The target was an ATP-cone domain-containing protein from Clostridiaceae, with the sequence: MKIIKKDGRIQDLEVEKIKNSIWGASKDSNTIINESDLKILTNRVIKIVTEIRGRDGITSSYEVQAIIIESLYKDGFKRIANAYLRY

The starting antibody Fv, numbered sequentially along each chain, was: VH: QVQLVQSGGGLVQPGGSLRVSCAASGFTLSGYYMDWVRQAPGKGFEWVGRSFQSRLYSTTEYAASVRGRFTISRHTSEDLLYLELNTVKTEDTAVYFCAREFLELDSSGNPLDLFEIWGQGTMVTVSS VL: DIQMTQSPSSVSASVGDRVIITCRASQGISSYLAWYQQKPGRAPRLLIYDASTLYSGVPSRFSGRGSGTEFTLTINSLQPEDFATYYCQQFYSLPWTFGGGTKVEIK

Predicted complex (target, then binder):
């Protein structure tokens, strides 16, 4: 899976980068997210993106961001989702 | 405690209709891929269909044997998954299971599309 | 559709025995295979995913191996609670398909 970054660069989609961005938003919102919930959210984002684009497809940072935000709201992490929106 | 609790089912005549229900307990149904799988008496398993629903993306897939006759739907506010069996045939007689798909990745970051949590099963008998 | 063939269809064994169950795919499925255990009147339970990885809470006497088209489930030192029917399932492509099952019975 490839991802188009906001600056137009194309990179491999890295699961760890998605995990770290959610973790960063957790810290910015002063909301504790446990490792189990972080893993579930991260894996859900990957599963959804893979279903939409296919294993060898291309996604974008904007598409991934939208999926992350929706997943955070659905799991009850409203404060983290709001912090994520500011980036 | 994570579980799937099924209800509905029973006896139905050929050509009739029936609904089977699946309730999520200990987790939110939204954000999970959910499947229906059936097992005819004394037989193996047959995949029936798959659904996912969110605000950004939704999908429903059906096995060829049931496409156009069965419908998978969700009651989002009550964490309920439904299977509506329409125009049923005697070949549809089976125990129907709902299942929640696994949320794990392989070492290459690819999703593992298999069934982690199963409901207890609901018997549907199609007989005149 | 990917056809999954299991063998044997049944096996009679004693507590402490080693049991080997085979699953064959009609085409290459990489490692995208799961193993389930089902007891009569019960739902299946996940044992092994990705061909060889034990699911959480599954005893280490269960092991899986294989890739491509040939896969095995091994039960080392069979226990009384292991008498059940075992199914493989491919999750390489839709429709998901299952093996016909292997019933492990007490000798």
């Amino acid at each position: 899976m490839k991802i188009i970054k906001k600056d137009g660069r194309i990179q491999d989609l890295e699961v760890e980068k998605i995990k770290n961005s959610i973790w960063g938003a957790s810290k910015d919102s002063n909301t504790i997210i446990n490792e189990s919930d972080l893993k579930i959210l991260t894996n859900r984002v990957i599963k959804i993106v893979t279903e939409i684009r296919g294993r060898d497809g291309i996604t974008s940072s904007y598409e991934v961001q939208a999926i992350i935000i929706e997943s955070l709201y659905k799991d009850g992490f409203k404060r983290i989702a709001n912090a994520y929106l500011r980036y | 405690q994570v579980q799937l609790v099924q209800s509905g089912g029973g006896l139905v005549q050929p050509g009739g209709s029936l609904r089977v229900s699946c309730a999520a307990s200990g987790f939110t149904l939204s954000g999970y891929y959910m499947d229906w799988v059936r097992q005819a008496p004394g037989k193996g398993f047959e995949w029936v269909g798959r659904s996912f629903q969110s605000r950004l993306y939704s999908t429903t897939e059906y096995a060829a044997s049931v496409r156009g006759r069965f419908t998978i739907s969700r009651h989002t506010s009550e964490d309920l998954l439904y299977l509506e069996l329409n125009t049923v045939k005697t070949e549809d007689t089976a125990v129907y299971f709902c299942a929640r798909e696994f949320l794990e990745l392989d070492s290459s970051g690819n999703p593992l599309d298999l069934f982690e949590i199963w409901g207890q099963g609901t018997m549907v008998t199609v007989s005149s | 559709d990917i056809q999954m063939t299991q063998s044997p269809s049944s096996v009679s064994a004693s507590v402490g025995d080693r049991v080997i169950i085979t699953c064959r795919a009609s085409q290459g499925i990489s490692s995208y295979l799961a193993w389930y255990q089902q007891k009569p009147g019960r739902a299946p339970r996940l044992l092994i995913y990705d061909a060889s990885t034990l699911y959480s809470g599954v005893p280490s006497r269960f092991s899986g191996r294989g890739s491509g088209t040939e896969f095995t489930l091994t039960i080392n030192s069979l226990q009384p609670e292991d008498f059940a029917t075992y199914y493989c399932q491919q999750f390489y492509s839709l429709p998901w398909t299952f093996g016909g099952g292997t019933k492990v019975e007490i000798k």

All structures and binding outcomes described here were computed rather than measured.

With heavy-chain S54->N/L105->R/P111->L, the binder was predicted to grip the target far more loosely than the starting design did. Originally, heavy-chain S54 in CDR-H2 hydrogen-bonded to target E70, while in CDR-H3, L105 lay against target V15, N43 and I46, and P111 against target K47 and T50. The variant could not be placed reliably on the target. A charged arginine on a largely nonpolar patch and the loss of a rigid proline were both plausible causes, but their effects could not be separated.

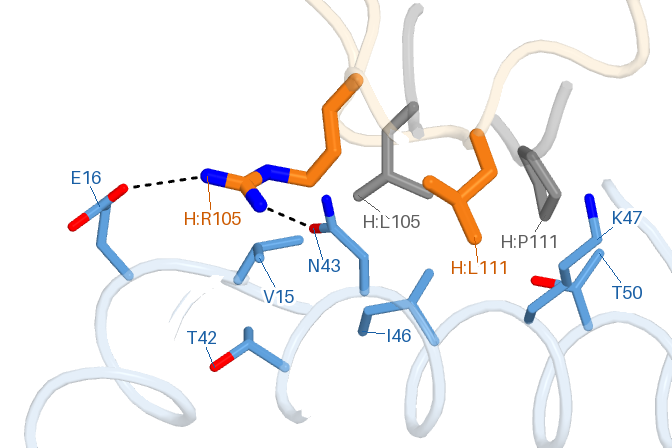
Heavy-chain L105->R/P111->L near target V15, N43, I46, K47 and T50, with old side chains in gray, new ones in orange and target residues in blue. Throughout, dashed lines are the polar contacts of just the one model drawn; the text follows the consensus of the predictions, so the two can differ.

Introducing heavy-chain P111->F alone greatly decreased the predicted affinity. The proline's fit against target K47 and T50 gave way to no dependable binding arrangement. Proline is compact and restricts the backbone, so phenylalanine may have crowded the target helix, altered the shape of CDR-H3, or both. The starting sequence remained the working design.

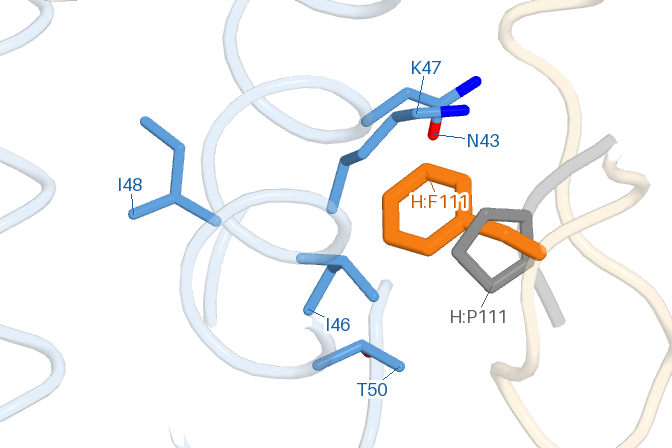
Heavy-chain P111->F beside target I46, K47 and T50.

The computed outcome of heavy-chain Y33->R/P111->W/D113->E for engagement of the target was a large loss. Heavy-chain Y33 in CDR-H1 had rested on target K47 and E51, and D113 in CDR-H3 had formed a salt bridge with target K47 while lying near the like-charged E51. Again no credible complex emerged. All three mutations altered the surroundings of target K47, and the result was consistent with poor tolerance of bulk at heavy-chain 111, although the other two may have contributed.

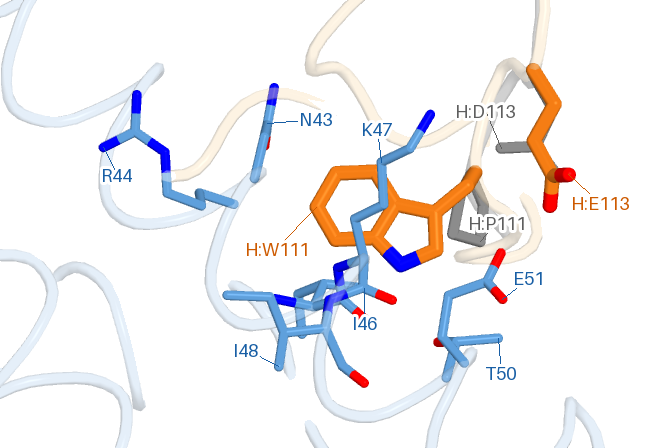
Heavy-chain P111->W/D113->E near target K47, T50 and E51, with the variant laid onto the earlier design's pose.

Introducing heavy-chain N110->E was expected to lower binding to the target. This CDR-H3 asparagine had only grazed target R55, whereas the glutamate leaned against that arginine and formed a salt bridge with it. These contacts did not explain the decline. An exposed ion pair may simply have been too weak to repay the cost of stripping water from both charges.

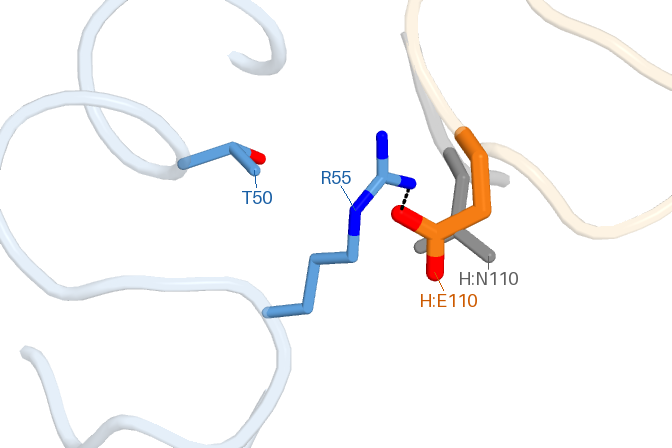
Heavy-chain N110->E with target T50 and R55.

The heavy-chain S54->M variant looked, in the predictions, like a better binder than the working design. The serine's hydrogen bond to target E70 was exchanged for methionine packing against target I48 and E70. Elsewhere, heavy-chain N110 settled against target R55, and heavy-chain L56 lost its packing with target E70. A flexible, nonpolar side chain reaching the isoleucine was apparently worth more than the small polar contact. This variant became the working design.

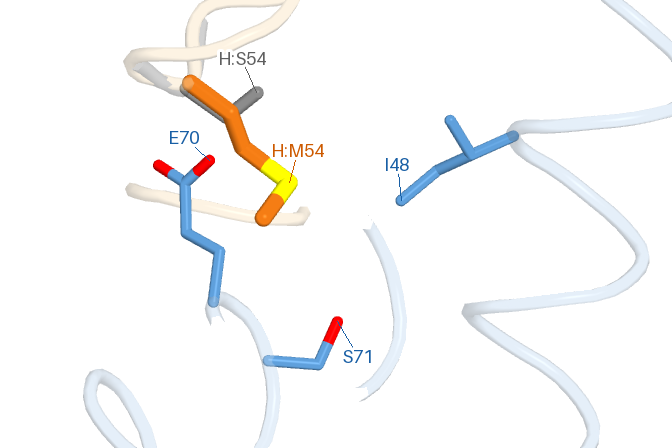
Heavy-chain S54->M among target I48, E70 and S71.

Heavy-chain Y32->W/L103->V/D113->Y was modelled as a probable and severe impairment. In the working design, heavy-chain Y32 in CDR-H1 brushed target I40 and R44. Heavy-chain L103 in CDR-H3 made a backbone hydrogen bond to target N43 and lay against target R44 and K47, while heavy-chain D113 paired with that lysine. The variant had no trustworthy pose, and the damage could not be assigned to any one mutation.

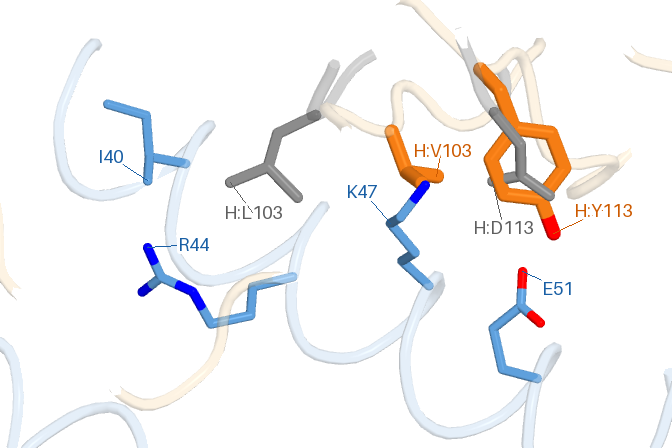
Heavy-chain L103->V/D113->Y near target I40, R44, K47 and E51, with the variant laid onto the earlier design's pose.

Once light-chain F91->Y was made, the binder was predicted to hold the target more tightly than the working design did. The phenylalanine, in CDR-L3, had made no consistent contact, and the tyrosine only just reached target R55. Heavy-chain L112 gained a backbone hydrogen bond to target K47, while heavy-chain N110 lost its packing with target R55. So little direct contact hardly accounted for the gain, and the added hydroxyl may have acted indirectly by adjusting the neighbouring CDR-H3. The mutation was carried forward.

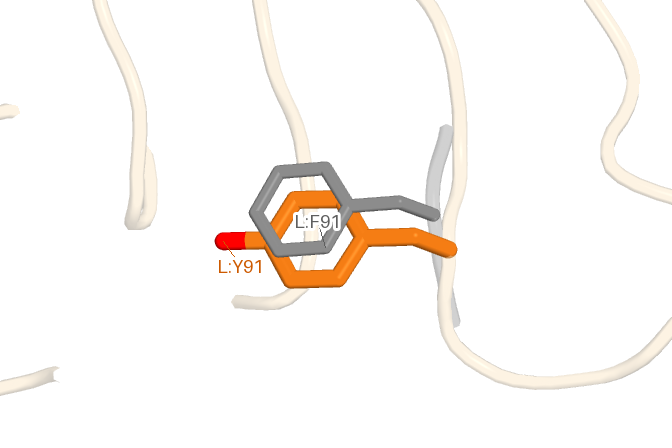
Light-chain F91->Y, with no target residue close enough to be drawn.

Introducing heavy-chain R50->W/L103->F together with light-chain Y32->W sharply decreased the computed affinity. Heavy-chain R50 in CDR-H2 had formed a salt bridge with target E51, despite lying near target K47, but the tryptophan only skimmed target R44 and E51. Heavy-chain F103 met target I40 in place of the leucine's contacts with target N43, R44 and K47. Light-chain W32 in CDR-L1 lay against target R55, as the tyrosine had.

The whole binder shifted, with heavy-chain F52 leaving target I48 for I40 and R44, and heavy-chain G31 losing its backbone hydrogen bond to target R44. Added bulk and the missing salt bridge may together have displaced it.

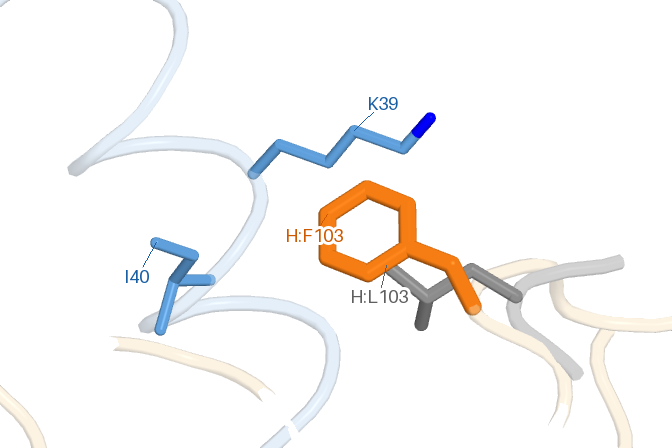
Heavy-chain L103->F near target K39 and I40, with the old binder laid onto the new pose.

For heavy-chain D113->W, the predicted outcome for target engagement was an improvement. The aspartate had bridged to target K47 but sat close to the negative charge of target E51. Tryptophan packed against both, and new hydrogen bonds joined heavy-chain Y57 to target E51 and the heavy-chain F102 backbone to target K47. Covering these side chains with a broad, neutral ring while removing the repulsion probably outweighed the lost salt bridge. An aromatic residue could therefore be accommodated here, even though the earlier combination containing tyrosine had fared poorly. The tryptophan joined the working design.

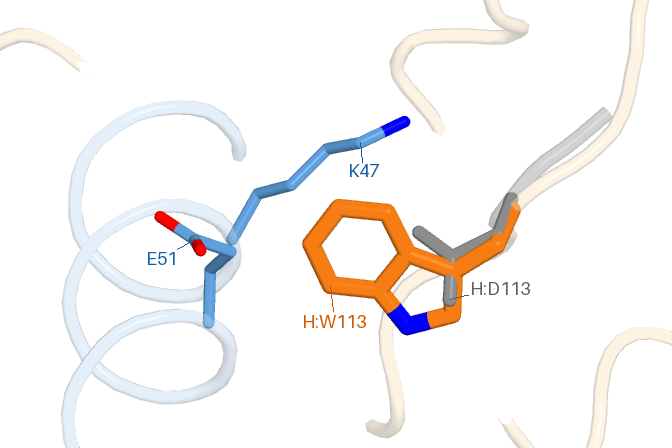
Heavy-chain D113->W against target K47 and E51.

Introducing heavy-chain G31->W/Q53->D with light-chain Y92->Q was predicted to raise binding. In CDR-H1, heavy-chain W31 kept the glycine's backbone hydrogen bond to target R44 and added packing against target D37, I40, D75 and F77. In CDR-H2, heavy-chain D53 made a backbone hydrogen bond to target K74, where the glutamine had had no stable contact. Light-chain Q92 in CDR-L3 retained the tyrosine's backbone hydrogen bond to target R55 but not its packing.

Heavy-chain F52 also gained contact with target R44 and K74, although backbone hydrogen bonds from heavy-chain R55 to target E70 and from heavy-chain F102 to target K47 were lost. The surface newly covered by tryptophan offered a plausible explanation, but no mutation was tested alone. All three were retained.

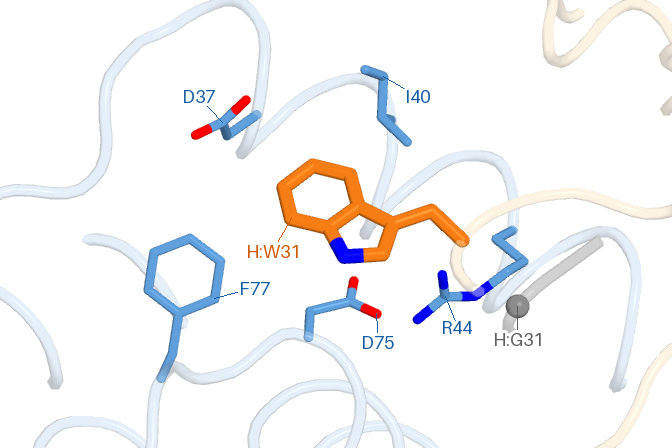
Heavy-chain G31->W with target D37, I40, R44, D75 and F77.

The heavy-chain G109->N variant appeared, by prediction, neither a better nor a worse binder than the working design. The CDR-H3 glycine had lightly touched target I46, and the asparagine instead rested on target V15. Heavy-chain L103 gained packing with target N43, while heavy-chain Y33 lost its packing with target E51. A polar amide against valine presumably added little, and the mutation was not adopted.

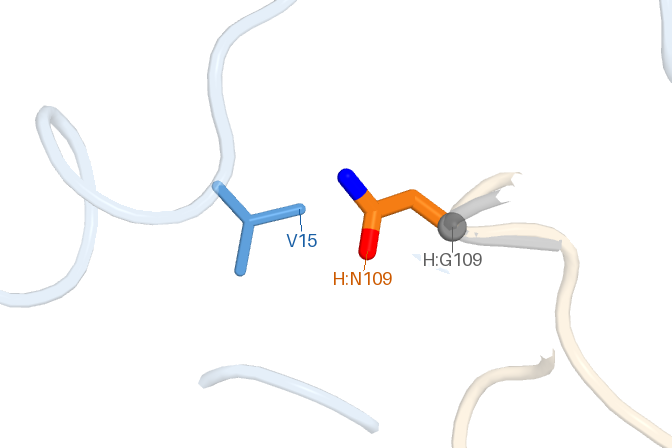
Heavy-chain G109->N beside target V15.

Heavy-chain F52->P/Y57->W/L103->F amounted to a probable impairment in the models. In CDR-H2, heavy-chain F52 had lain against target R44, I48 and K74, whereas proline made only a glancing contact with target E51. Heavy-chain W57 kept the tyrosine's contacts with target I48 and I52 and reached A66, I67 and E70, but gave up both packing and a hydrogen bond with target E51. Heavy-chain F103 kept the backbone bond to target N43 while moving from target R44 to K39 and I40. The wider reach of the new rings apparently did not compensate for the lost contacts, though the individual effects remained unresolved.

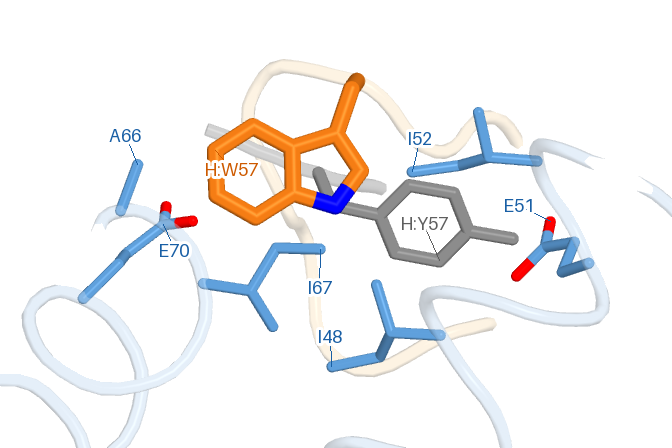
Heavy-chain Y57->W among target I48, E51, I52, A66, I67 and E70.

With heavy-chain L105->F, the modelled grip on the target was looser than that of the working design. Phenylalanine contacted the same target residues as leucine: V15, N43 and I46. Elsewhere, heavy-chain Y32 and L103 gained packing with target I40, and heavy-chain R55 traded its salt bridge with target E70 for a backbone hydrogen bond. The local contacts gave no clear reason for the loss, but a flat ring may have fitted this patch less well than a branched aliphatic side chain.

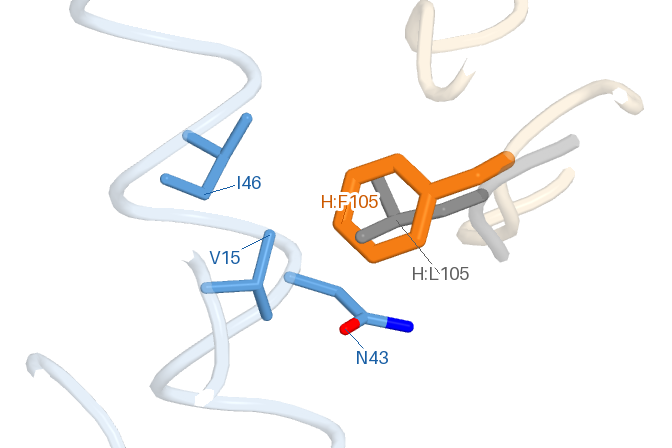
Heavy-chain L105->F against target V15, N43 and I46.

Introducing heavy-chain W31->G/W113->D with light-chain Q92->Y, which restored three starting residues, decreased the predicted affinity. Heavy-chain G31 kept only the backbone bond to target R44, leaving target D37, I40, D75 and F77 without the tryptophan's cover. Heavy-chain W113 had by then been packing against target K47, T50, E51 and R55 and hydrogen-bonding to E51. The aspartate replaced these contacts with its former salt bridge and nearby like charge. Light-chain Y92 merely grazed target R55, without the glutamine's backbone bond. The result supported the value of the three replaced residues as a group.

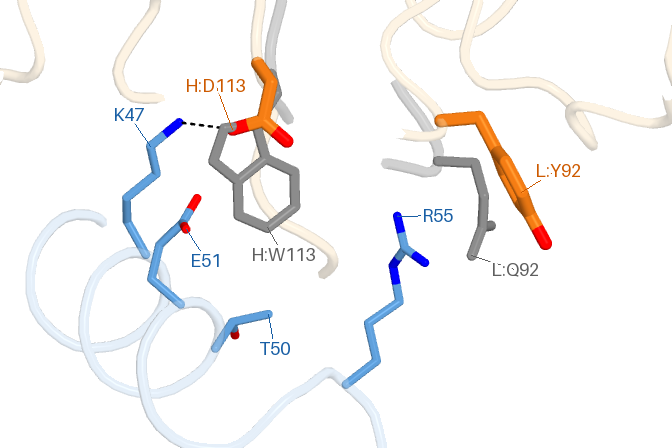
Heavy-chain W113->D and light-chain Q92->Y near target K47, T50, E51 and R55.

The expected outcome of heavy-chain F52->W for engagement of the target was a loss. Phenylalanine had contacted target R44, I48 and K74, but tryptophan retained only I48. Despite some new contacts nearby, heavy-chain W31 lost target F77, heavy-chain M54 lost target S71, and heavy-chain Y33 lost its hydrogen bond to target E51. The larger ring probably fitted less well and disturbed its neighbours, so the mutation was not kept.

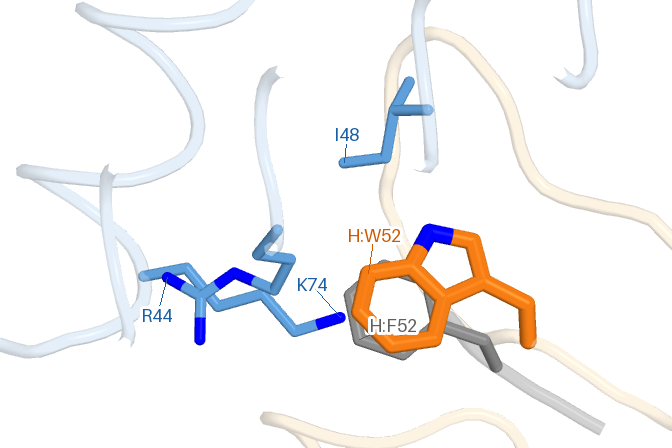
Heavy-chain F52->W near target R44, I48 and K74.

The best design overall carried heavy-chain G31->W/Q53->D/S54->M/D113->W and light-chain F91->Y/Y92->Q. It was predicted to bind far better than the starting design, with a confidently modelled interface.

Its sequence was: VH: QVQLVQSGGGLVQPGGSLRVSCAASGFTLSWYYMDWVRQAPGKGFEWVGRSFDMRLYSTTEYAASVRGRFTISRHTSEDLLYLELNTVKTEDTAVYFCAREFLELDSSGNPLWLFEIWGQGTMVTVSS VL: DIQMTQSPSSVSASVGDRVIITCRASQGISSYLAWYQQKPGRAPRLLIYDASTLYSGVPSRFSGRGSGTEFTLTINSLQPEDFATYYCQQYQSLPWTFGGGTKVEIK

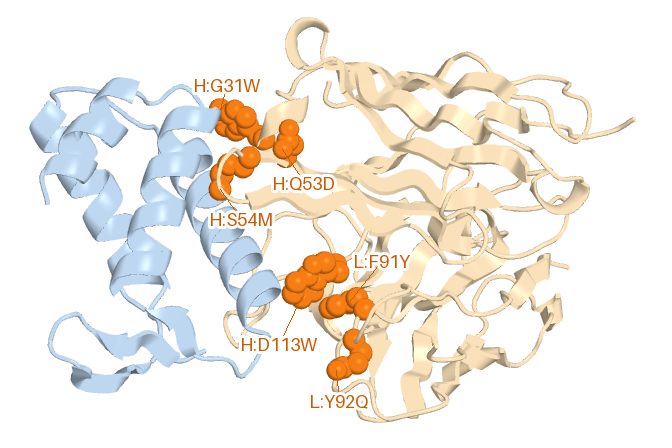
The final complex, with the target in pale blue, the binder in pale orange and the side chains that differ from the start as orange spheres.

Overall, the predictions favored broad, uncharged packing against the target's helices. This meant methionine at heavy-chain 54 against target I48 and E70, and tryptophan at heavy-chain 113 over target K47 and E51. Tryptophan at heavy-chain 31, against target I40 and F77, was also favored, though only as part of a set with heavy-chain D53 and light-chain Q92. Around this packing, the preferred design kept salt bridges from heavy-chain R50, R55, E101 and E104 to target E51, E70, K47 and K39, respectively, and hydrogen bonds from heavy-chain Y33 and Y57 to target E51. Light-chain Y32, Y91 and Q92 held target R55 through packing and backbone hydrogen bonds.

The predictions disfavored extra bulk where the fit was already close, preferring phenylalanine at heavy-chain 52, leucine at 105 and proline at 111. Leucine at heavy-chain 103 also seemed safer to keep, although it was only replaced in combinations. An added salt bridge was no guarantee of better predicted binding, and glutamate at heavy-chain 110 was best avoided despite its pairing with target R55.